Target, a type II toxin-antitoxin system HicA family toxin from Dermabacter: MVKPLKYRDAAKVLRARGWRHDSTRGSHEKWKHPLNPSPIILPAHPEISPGVIRSIARTLGSQAPKEWR

Starting antibody Fv: VH: QVQLQESGPGLVKPSETLSLTCTVSGGSVSSDDWSWIRQPPGKGLEWIGYIYSSVYPEYNPSLKSRVTISVDTAKNQFSLNLNSVTAADTAVYYCARDGKVKSSSGRTQTVMDVWGQGTPVTVSS VL: DIVMTQSPLSLPVTPGEPASMSCRSSQSVLNTNGYNFLDWYLQKPGQSPQLLIYLASNRFSGVSDRFSGSGSGTNFTLKISRVEAEDVGVYYCMQILEPPDTFGPGTKVDIK

Computed backbone of the complex, before any changes:
Amino acid sequence: MVKPLKYRDAAKVLRARGWRHDSTRGSHEKWKHPLNPSPIILPAHPEISPGVIRSIARTLGSQAPKEWR
Amino acid sequence: QVQLQESGPGLVKPSETLSLTCTVSGGSVSSDDWSWIRQPPGKGLEWIGYIYSSVYPEYNPSLKSRVTISVDTAKNQFSLNLNSVTAADTAVYYCARDGKVKSSSGRTQTVMDVWGQGTPVTVSS
Amino acid sequence: DIVMTQSPLSLPVTPGEPASMSCRSSQSVLNTNGYNFLDWYLQKPGQSPQLLIYLASNRFSGVSDRFSGSGSGTNFTLKISRVEAEDVGVYYCMQILEPPDTFGPGTKVDIK
């Protein structure tokens, strides 16, 4: 099933898929893609929980890495 | 420059739903993030929740089962619904913009930089 | 929940003199990027809150340089270098590091 990821690994996937940091509020980062109206909320923690990874994968759709589903 | 104005009924009966609207002028409701805050009489401020980019609400856990924040882009408004109110929900209700600022290193952060004037709500039989 | 406390709760001041107040959080409000997510607001009598300081030490646009914020982690201070009559009101600190966002109880500043 989906494993926890390190923040930097999750952020690298987002950047590779064309997502960019928009703004930070506390321990949460809003990331945006110019062609997707839904933002991604990425926690600024060393590890990203499986629940968060599944939520991001739903937003990424077919661009989500296989191991995130 | 963005301005915010709360509107809604000033008196609500117990067990009913409190519905408030914040009208955004000088900007687009879809462009920023938005918060609701309340202040009981003579007391401090309590964060109710916010909504990211018209899509992702985040609520105070103490209110989560009763609260909904939503956006109406056609009217350029965002709203607060609070179900099943009691006297404890009597307060002045504020809407606020979570606007963008730069840190000293140039990173973009958000802060509640614009507030409405507040609208008093009394919950009473 | 991160609990915020403030001291003193009441701060009588003399115009022209400095003033200082404290805010403490029950856990660190420092995020992994090294920013303290601690904001200061002033609520003047009969008005809505207005932002003074963000990220512990940055003055918001239009705020007098008489105001300064400092601190890190769990302990924060707001200072007014020379108090003026328009500084009367309640000063709230607020953390936005982790939901729920929480305010301190406020420090009420009044003229002696």
């Amino acid at each position: 099933m989906v494993k926890p990821l390190k923040y930097r690994d999750a952020a690298k996937v987002l950047r590779a898929r064309g997502w960019r940091h928009d703004s930070t509020r506390g321990s949460h980062e809003k990331w945006k893609h110019p062609l997707n109206p839904s933002p991604i909320i990425l926690p600024a923690h060393p590890e990203i929980s499986p629940g968060v990874i599944r939520s991001i994968a739903r937003t990424l759709g077919s661009q989500a890495p296989k191991e995130w589903r | 420059q963005v301005q915010l104005q709360e509107s809604g009924p000033g008196l609500v009966k117990p067990s009913e739903t409190l519905s408030l609207t914040c009208t955004v002028s000088g900007g687009s409701v879809s462009s920023d993030d938005w918060s609701w805050i309340r202040q009981p009489p003579g007391k401090g401020l309590e964060w109710i929740g916010y909504i990211y980019s018209s899509v992702y609400p985040e609520y105070n856990p103490s209110l989560k089962s009763r609260v909904t924040i939503s956006v109406d882009t056609a009217k350029n408004q965002f709203s607060l619904n609070l179900n099943s109110v009691t006297a404890a929900d009597t307060a002045v209700y504020y809407c606020a913009r979570d606007g963008k600022v730069k840190s000293s290193s140039g990173r973009t952060q958000t802060v509640m930089d614009v507030w409405g004037q507040g609208t008093p709500v009394t919950v009473s039989s | 929940d991160i609990v915020m406390t403030q001291s003193p709760l009441s701060l009588p001041v003399t115009p022209g003199e400095p003033a200082s107040m404290s805010c403490r959080s029950s856990q660190s409000v420092l995020n992994t990027n090294g920013y303290n997510f601690l904001d200061w607001y002033l609520q003047k009598p009969g008005q809505s809150p207005q932002l003074l300081i963000y990220l512990a030490s940055n003055r918001f646009s239009g705020v007098s340089d008489r105001f300064s914020g400092s601190g890190s982690g769990t302990n924060f201070t707001l200072k007014i270098s020379r108090v003026e009559a328009e500084d009367v009101g309640v000063y709230y600190c607020m953390q936005i590091l982790e939901p729920p966002d929480t305010f301190g109880p406020g420090t009420k500043v009044d003229i002696k």

The site centred on target residues 21–30, where two strands flanked a Gly26–Ser27 turn. Heavy Asp98 and light Asp101 formed salt bridges with target Arg25, and heavy Asp33 with target Lys30. CDR-H3 paired with the backbone of target Thr24, CDR-H2 covered target Pro39 and Ile41, and the light chain met the turn and the target loop at Ala44.

Numbering is sequential along each chain. Antibody residues are marked heavy or light, and unmarked residues belong to the target. All structures and outcomes were computed predictions, not measurements.

## Step 1

Under heavy p.Asp33Arg/p.Val55Tyr, interaction with the target was predicted to be disfavoured. Heavy Asp33 had paired with target Lys30, and heavy Val55 had rested against Pro39. The variant could not be placed reliably, so its contacts were unknown. An arginine facing a lysine may have been repelled, though the bulkier tyrosine could also have contributed. The starting design remained the baseline.

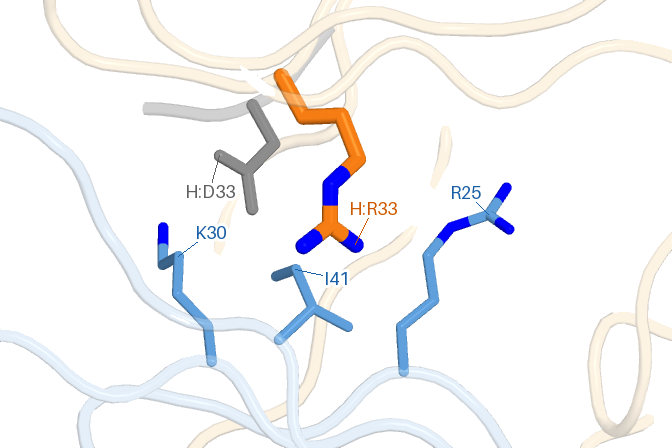
Heavy p.Asp33Arg near target Arg25, Lys30 and Ile41, with the old side chain gray, the new one orange and target residues blue. Here and below, any dashes link polar atoms that lie close in one sampled model; the text goes by what most predictions agree on, which may be fewer bonds.

## Step 2

The modelled complex suggested that heavy p.Tyr52His/light p.Phe37Gly left binding about unchanged. Heavy His52 kept the tyrosine's contact with target Ile41 and also reached Lys30, while light Gly37 gave up the phenyl ring's packing on Thr24, Arg25 and Gly26. New contacts elsewhere, including hydrogen bonds from heavy Ser53 to Lys32 and light Glu98 to His45, may have compensated. Neither substitution was kept.

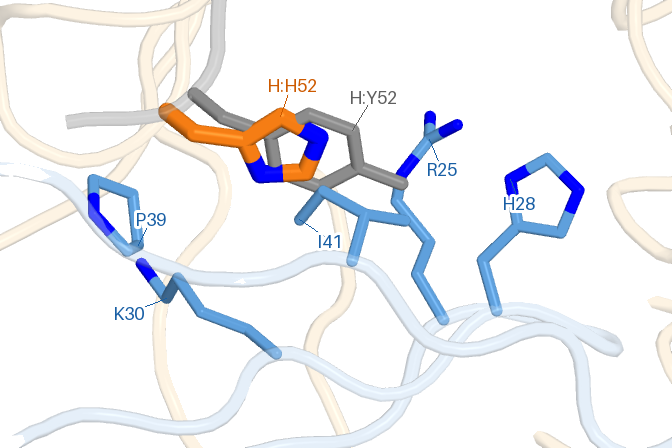
Heavy p.Tyr52His beside target Lys30, Pro39 and Ile41.

## Step 3

The heavy p.Arg107Leu/light p.Leu97Ala variant was expected to bind about as well as the baseline, which stayed in place. Heavy Leu107 only grazed target Thr24, lacking the arginine's hydrogen bond to His21 and salt bridge with Glu29. Light Ala97 lost the leucine's packing on the turn but preserved its backbone hydrogen bonds to Ser27. Neither original side chain therefore seemed essential.

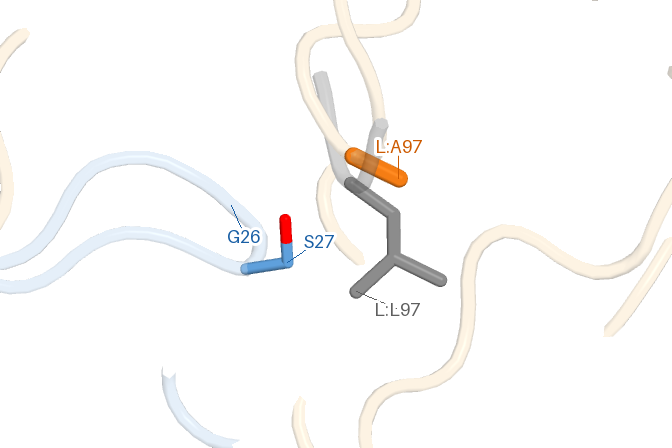
Light p.Leu97Ala at target Gly26 and Ser27.

## Step 4

In the prediction, heavy p.Ser53Asn/p.Gln109Tyr appeared to boost binding, and the pair entered the baseline. Heavy Asn53, like the serine, hydrogen-bonded to target Lys30 and lay against Pro39. Heavy Tyr109 packed against Thr24, which the glutamine had hardly reached. Light Ile96 and light Pro99 lost contact with Arg25 and His28, respectively. A ring covering the threonine was a plausible benefit, but the gain could not be assigned to either substitution.

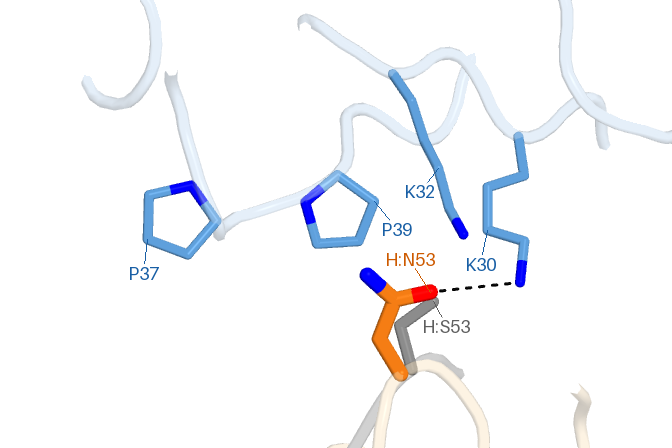
Heavy p.Ser53Asn among target Lys30, Lys32, Pro37 and Pro39.

## Step 5

Under heavy p.Tyr109Gln/light p.Thr32Asn, the predicted interaction was essentially unaffected. The restored heavy Gln109 now packed on target Thr24, as the tyrosine had. Light Asn32 exchanged the threonine's hydrogen bond to the Ala44 backbone for packing on Ala44 and His45, still touching Pro46. Either the tyrosine was dispensable or the two changes offset each other. The baseline was retained.

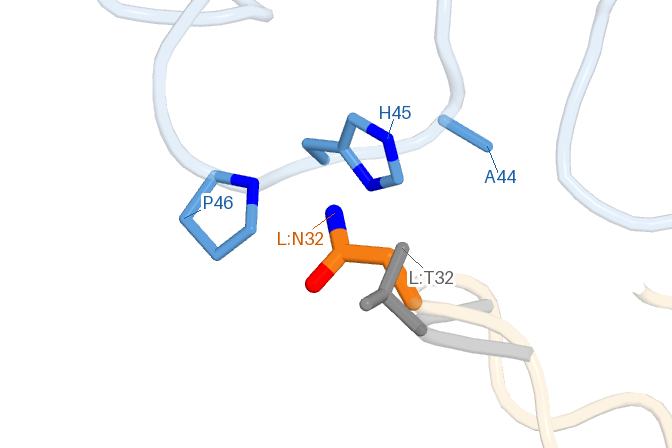
Light p.Thr32Asn alongside target Ala44, His45 and Pro46.

## Step 6

Modelling suggested that heavy p.Asn53Trp/p.Lys100Ile greatly loosened binding, and the pair was dropped. Heavy Asn53 had engaged target Lys30 and Pro39, and heavy Lys100 had formed a salt bridge with Asp22, despite lying near the like charge of Lys32. No dependable arrangement emerged for the variant. Crowding by the indole and loss of the charge pair were both possible causes.

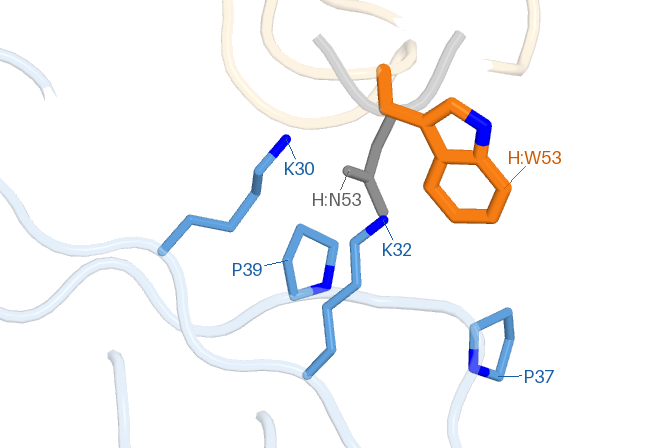
Heavy p.Asn53Trp with target Lys30, Lys32, Pro37 and Pro39.

## Step 7

The heavy p.Arg107Trp/p.Tyr109Glu variant was expected to bind far less tightly than the baseline and was set aside. Heavy Arg107 had contacted target His21 and Glu29, and heavy Tyr109 had covered Thr24. The new complex was too uncertain to read. Since both residues had been replaced earlier without evident cost, the incoming bulk or negative charge seemed a likelier cause than the missing contacts.

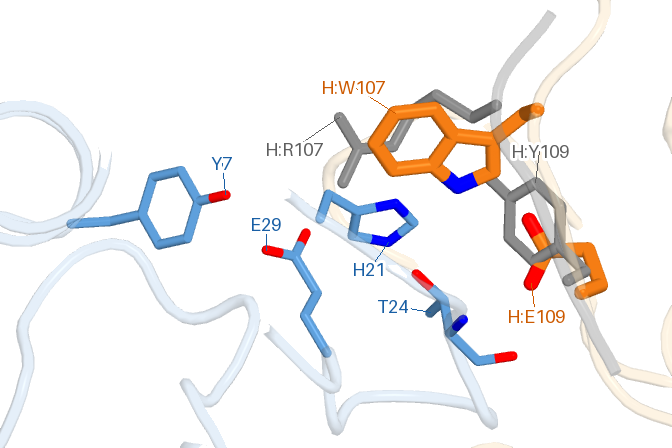
Heavy p.Arg107Trp/p.Tyr109Glu with target Tyr7, His21, Thr24 and Glu29.

## Step 8

As computed, heavy p.Thr108Asn/light p.Thr32Tyr appeared to strengthen binding, and both were carried forward. Heavy Asn108 kept the packing on target Ser23 and the backbone pairing with Thr24, and its amide added a hydrogen bond to the Asp22 backbone. Light Tyr32 lost the hydrogen bond to Ala44 but spread across Tyr7, Ala44, His45 and Pro46, a patch suited to a broad ring. Heavy Thr110 also gained contact with Arg25. Either substitution could have supplied the benefit.

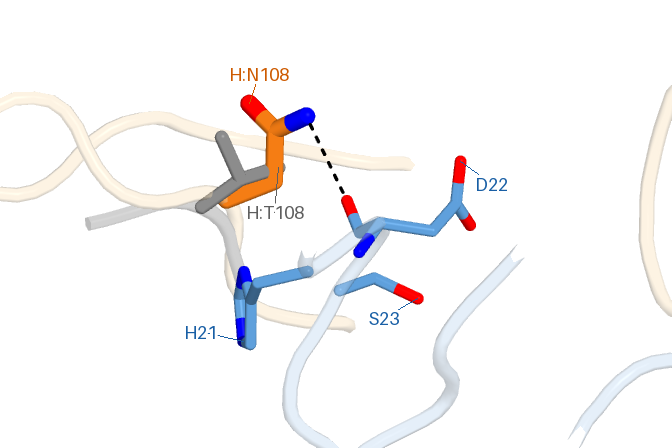
Heavy p.Thr108Asn beside target His21, Asp22 and Ser23.

## Step 9

Under heavy p.Thr110Val/light p.Phe37Asn, interaction was predicted to be favoured, making this the baseline. Heavy Val110, similar in shape to threonine but nonpolar, retained the backbone bond with target Thr24 and the packing on Arg25. Light Asn37 touched only Gly26, whereas the ring had also reached Thr24 and Arg25. Light Ile96 regained Arg25 and formed a backbone hydrogen bond with Gly26, so the pair may have let the turn settle better against CDR-L3.

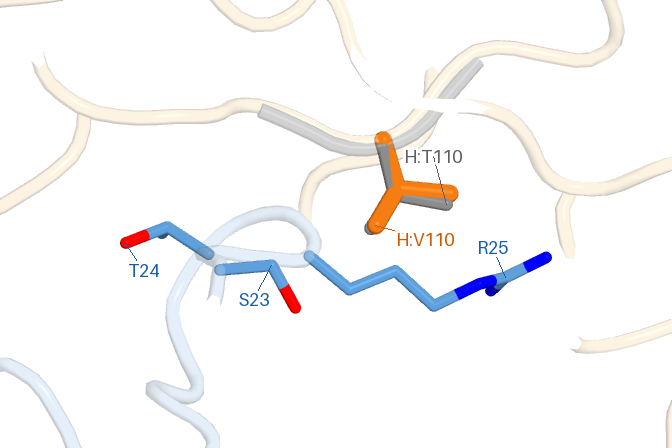
Heavy p.Thr110Val next to target Ser23, Thr24 and Arg25.

## Step 10

The modelled complex suggested that heavy p.Val110Thr/light p.Tyr32Thr loosened binding, so neither reversion was kept. Heavy Thr110 added a hydrogen bond to the target Thr24 backbone. Light Thr32 recovered its bond to Ala44 but no longer covered Tyr7, His45 or Pro46, and light Ile96 lost its backbone bond with Gly26. The added polar contacts apparently did not repay these losses.

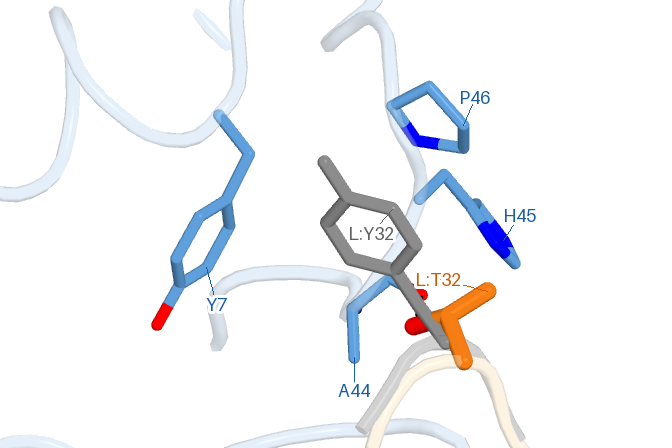
Light p.Tyr32Thr with target Tyr7, Ala44, His45 and Pro46.

## Step 11

The heavy p.Asn108Ile/light p.Leu97Asn variant was expected to bind less tightly, and the baseline stood. Heavy Ile108 kept the contacts with target Ser23 and Thr24 but had no amide to bond with Asp22. Light Asn97 traded packing on the turn for another hydrogen bond to Ser27. Because alanine had been tolerated there in step 3, suspicion fell more on the lost Asp22 bond, although neighbouring contacts also shifted.

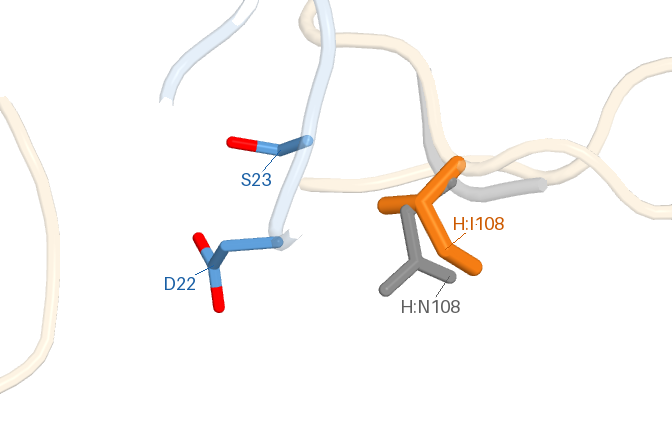
Heavy p.Asn108Ile at target Asp22 and Ser23.

## Step 12

In the prediction, heavy p.Tyr52Lys/light p.Ile96Leu appeared to compromise binding and was not adopted. Heavy Tyr52 had lain across target Lys30, Pro39 and Ile41, whereas the lysine found no lasting partner. With histidine tolerated in step 2, this surface seemed to suit a ring better than a flexible cation. Light Leu96 only brushed Arg25 and Gly26, losing the isoleucine's packing and backbone bond, which may have mattered as much.

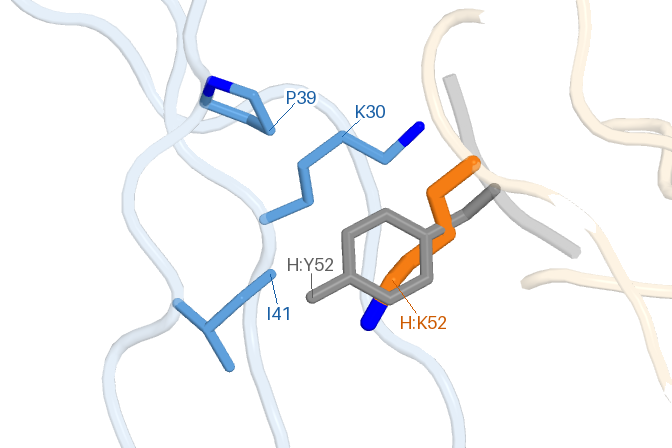
Heavy p.Tyr52Lys near target Lys30, Pro39 and Ile41.

## Step 13

Under heavy p.Tyr109Lys/light p.Asn37Thr, the computed interaction was disfavoured, leaving the baseline unchanged. Heavy Lys109 still met target Thr24 and light Thr37 still met Gly26, so the direct contacts did not explain the decline. An indirect effect was possible, as light Ile96 lost its backbone bond with Gly26 and light Leu97 its packing there.

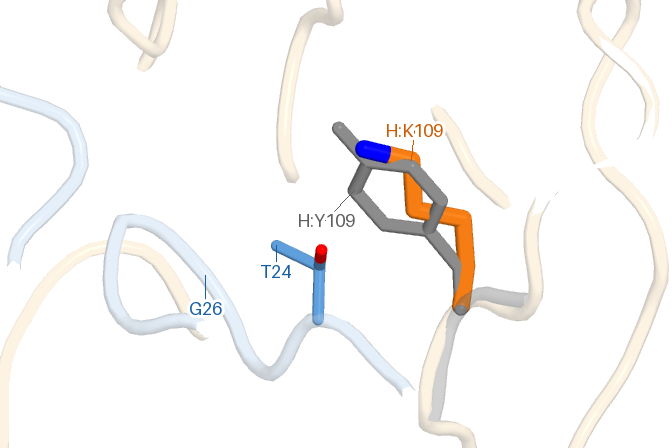
Heavy p.Tyr109Lys with target Thr24 and Gly26.

## Step 14

The model suggested that heavy p.Tyr50Phe/p.Tyr109Thr weakened binding, and the pair was discarded. Heavy Phe50 stayed against target Arg25 without the hydroxyl, while heavy Thr109 replaced ring packing on Thr24 with a hydrogen bond to its backbone. Heavy Tyr52 lost Pro39, and the bond between light Ile96 and Gly26 disappeared again. These losses may have outweighed the new contacts, though neither substitution was tested alone.

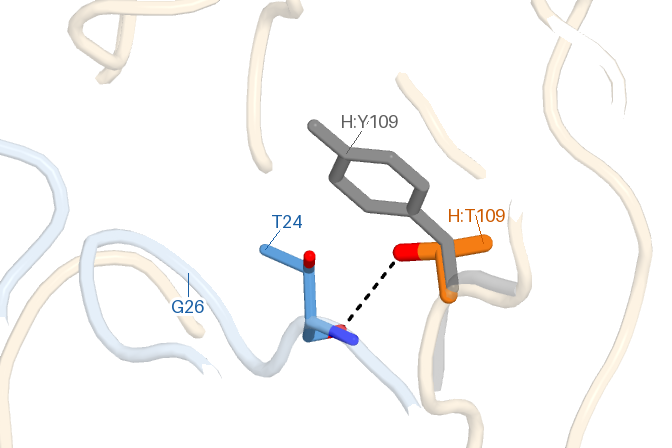
Heavy p.Tyr109Thr beside target Thr24 and Gly26.

## Step 15

The heavy p.Asp33Glu/p.Tyr50Asp variant was expected to bind less tightly and was not carried forward. The longer heavy Glu33 bridged to target Arg25 as well as Lys30, and heavy Asp50 replaced aromatic packing on Arg25 with a salt bridge. Losses elsewhere included the hydrogen bond from heavy Asn53 to Lys30. Arg25 already had acidic partners, so burying more carboxylates around it may have cost more than it returned.

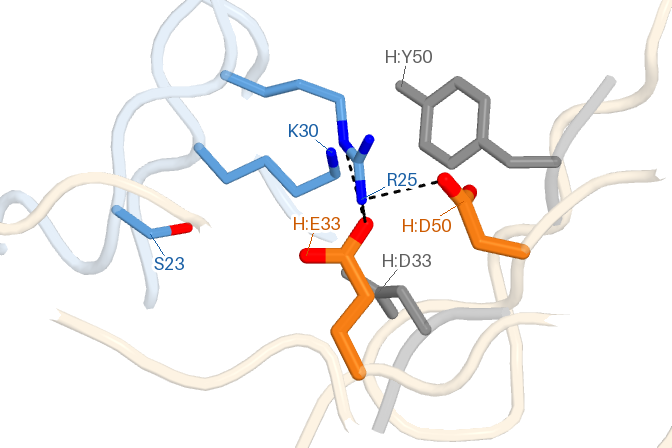
Heavy p.Asp33Glu/p.Tyr50Asp around target Ser23, Arg25 and Lys30.

## Step 16

As computed, heavy p.Asp33Thr/p.Asp98Tyr appeared to compromise binding severely, and the baseline was kept. The salt bridges to target Lys30 and Arg25 gave way to glancing contacts, and hydrogen bonds from heavy Asn53, light Ile96 and light Leu97 were also lost. Removing countercharges from these basic residues was the likely cause, although the tyrosine's bulk may have added to it.

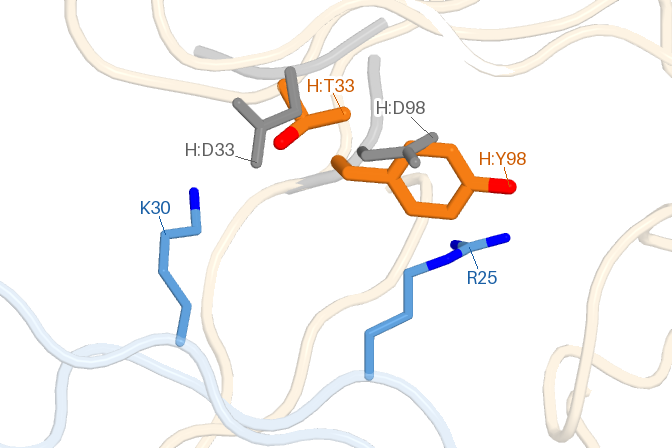
Heavy p.Asp33Thr/p.Asp98Tyr with target Arg25 and Lys30.

## Resulting design and target preferences

The best design came from step 9 and was predicted to bind far better than the start. It carried heavy p.Ser53Asn/p.Thr108Asn/p.Gln109Tyr/p.Thr110Val and light p.Thr32Tyr/p.Phe37Asn.

Its sequence: VH: QVQLQESGPGLVKPSETLSLTCTVSGGSVSSDDWSWIRQPPGKGLEWIGYIYNSVYPEYNPSLKSRVTISVDTAKNQFSLNLNSVTAADTAVYYCARDGKVKSSSGRNYVVMDVWGQGTPVTVSS VL: DIVMTQSPLSLPVTPGEPASMSCRSSQSVLNYNGYNNLDWYLQKPGQSPQLLIYLASNRFSGVSDRFSGSGSGTNFTLKISRVEAEDVGVYYCMQILEPPDTFGPGTKVDIK

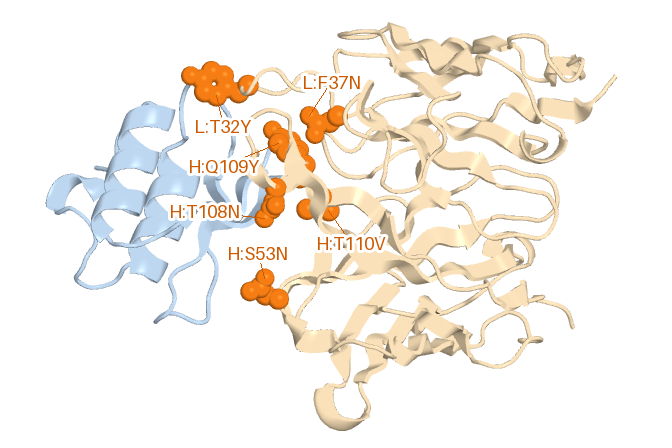
The whole final complex, with the target pale blue, the antibody pale orange and side chains that differ from the start as orange spheres.

Because substitutions came in pairs, preferences at single positions remained inferences. The predictions favoured acidic partners for target Lys30 and Arg25, supplied by heavy Asp33, heavy Asp98 and the unvaried light Asp101. Around these sat rings at heavy 50 and 52 and a small hydrogen-bonding residue at heavy 53.

Along the target strand, they favoured backbone pairing with Thr24, with an amide at heavy 108 reaching Asp22, tyrosine or perhaps glutamine at heavy 109, and valine at heavy 110. Light 32 suited an aromatic over the Tyr7 and Ala44–Pro46 patch. At the turn, the preferred arrangement combined light Asn37 with backbone bonds from light Ile96 and light Leu97.

The predictions argued against pairs that removed or reversed the central negative charges, crowded more acid around Arg25, placed lysine at heavy 52, charged heavy 109, or introduced tryptophan at heavy 53 or 107. Extra hydrogen bonds and salt bridges did not reliably improve predicted binding when they came at the expense of packing.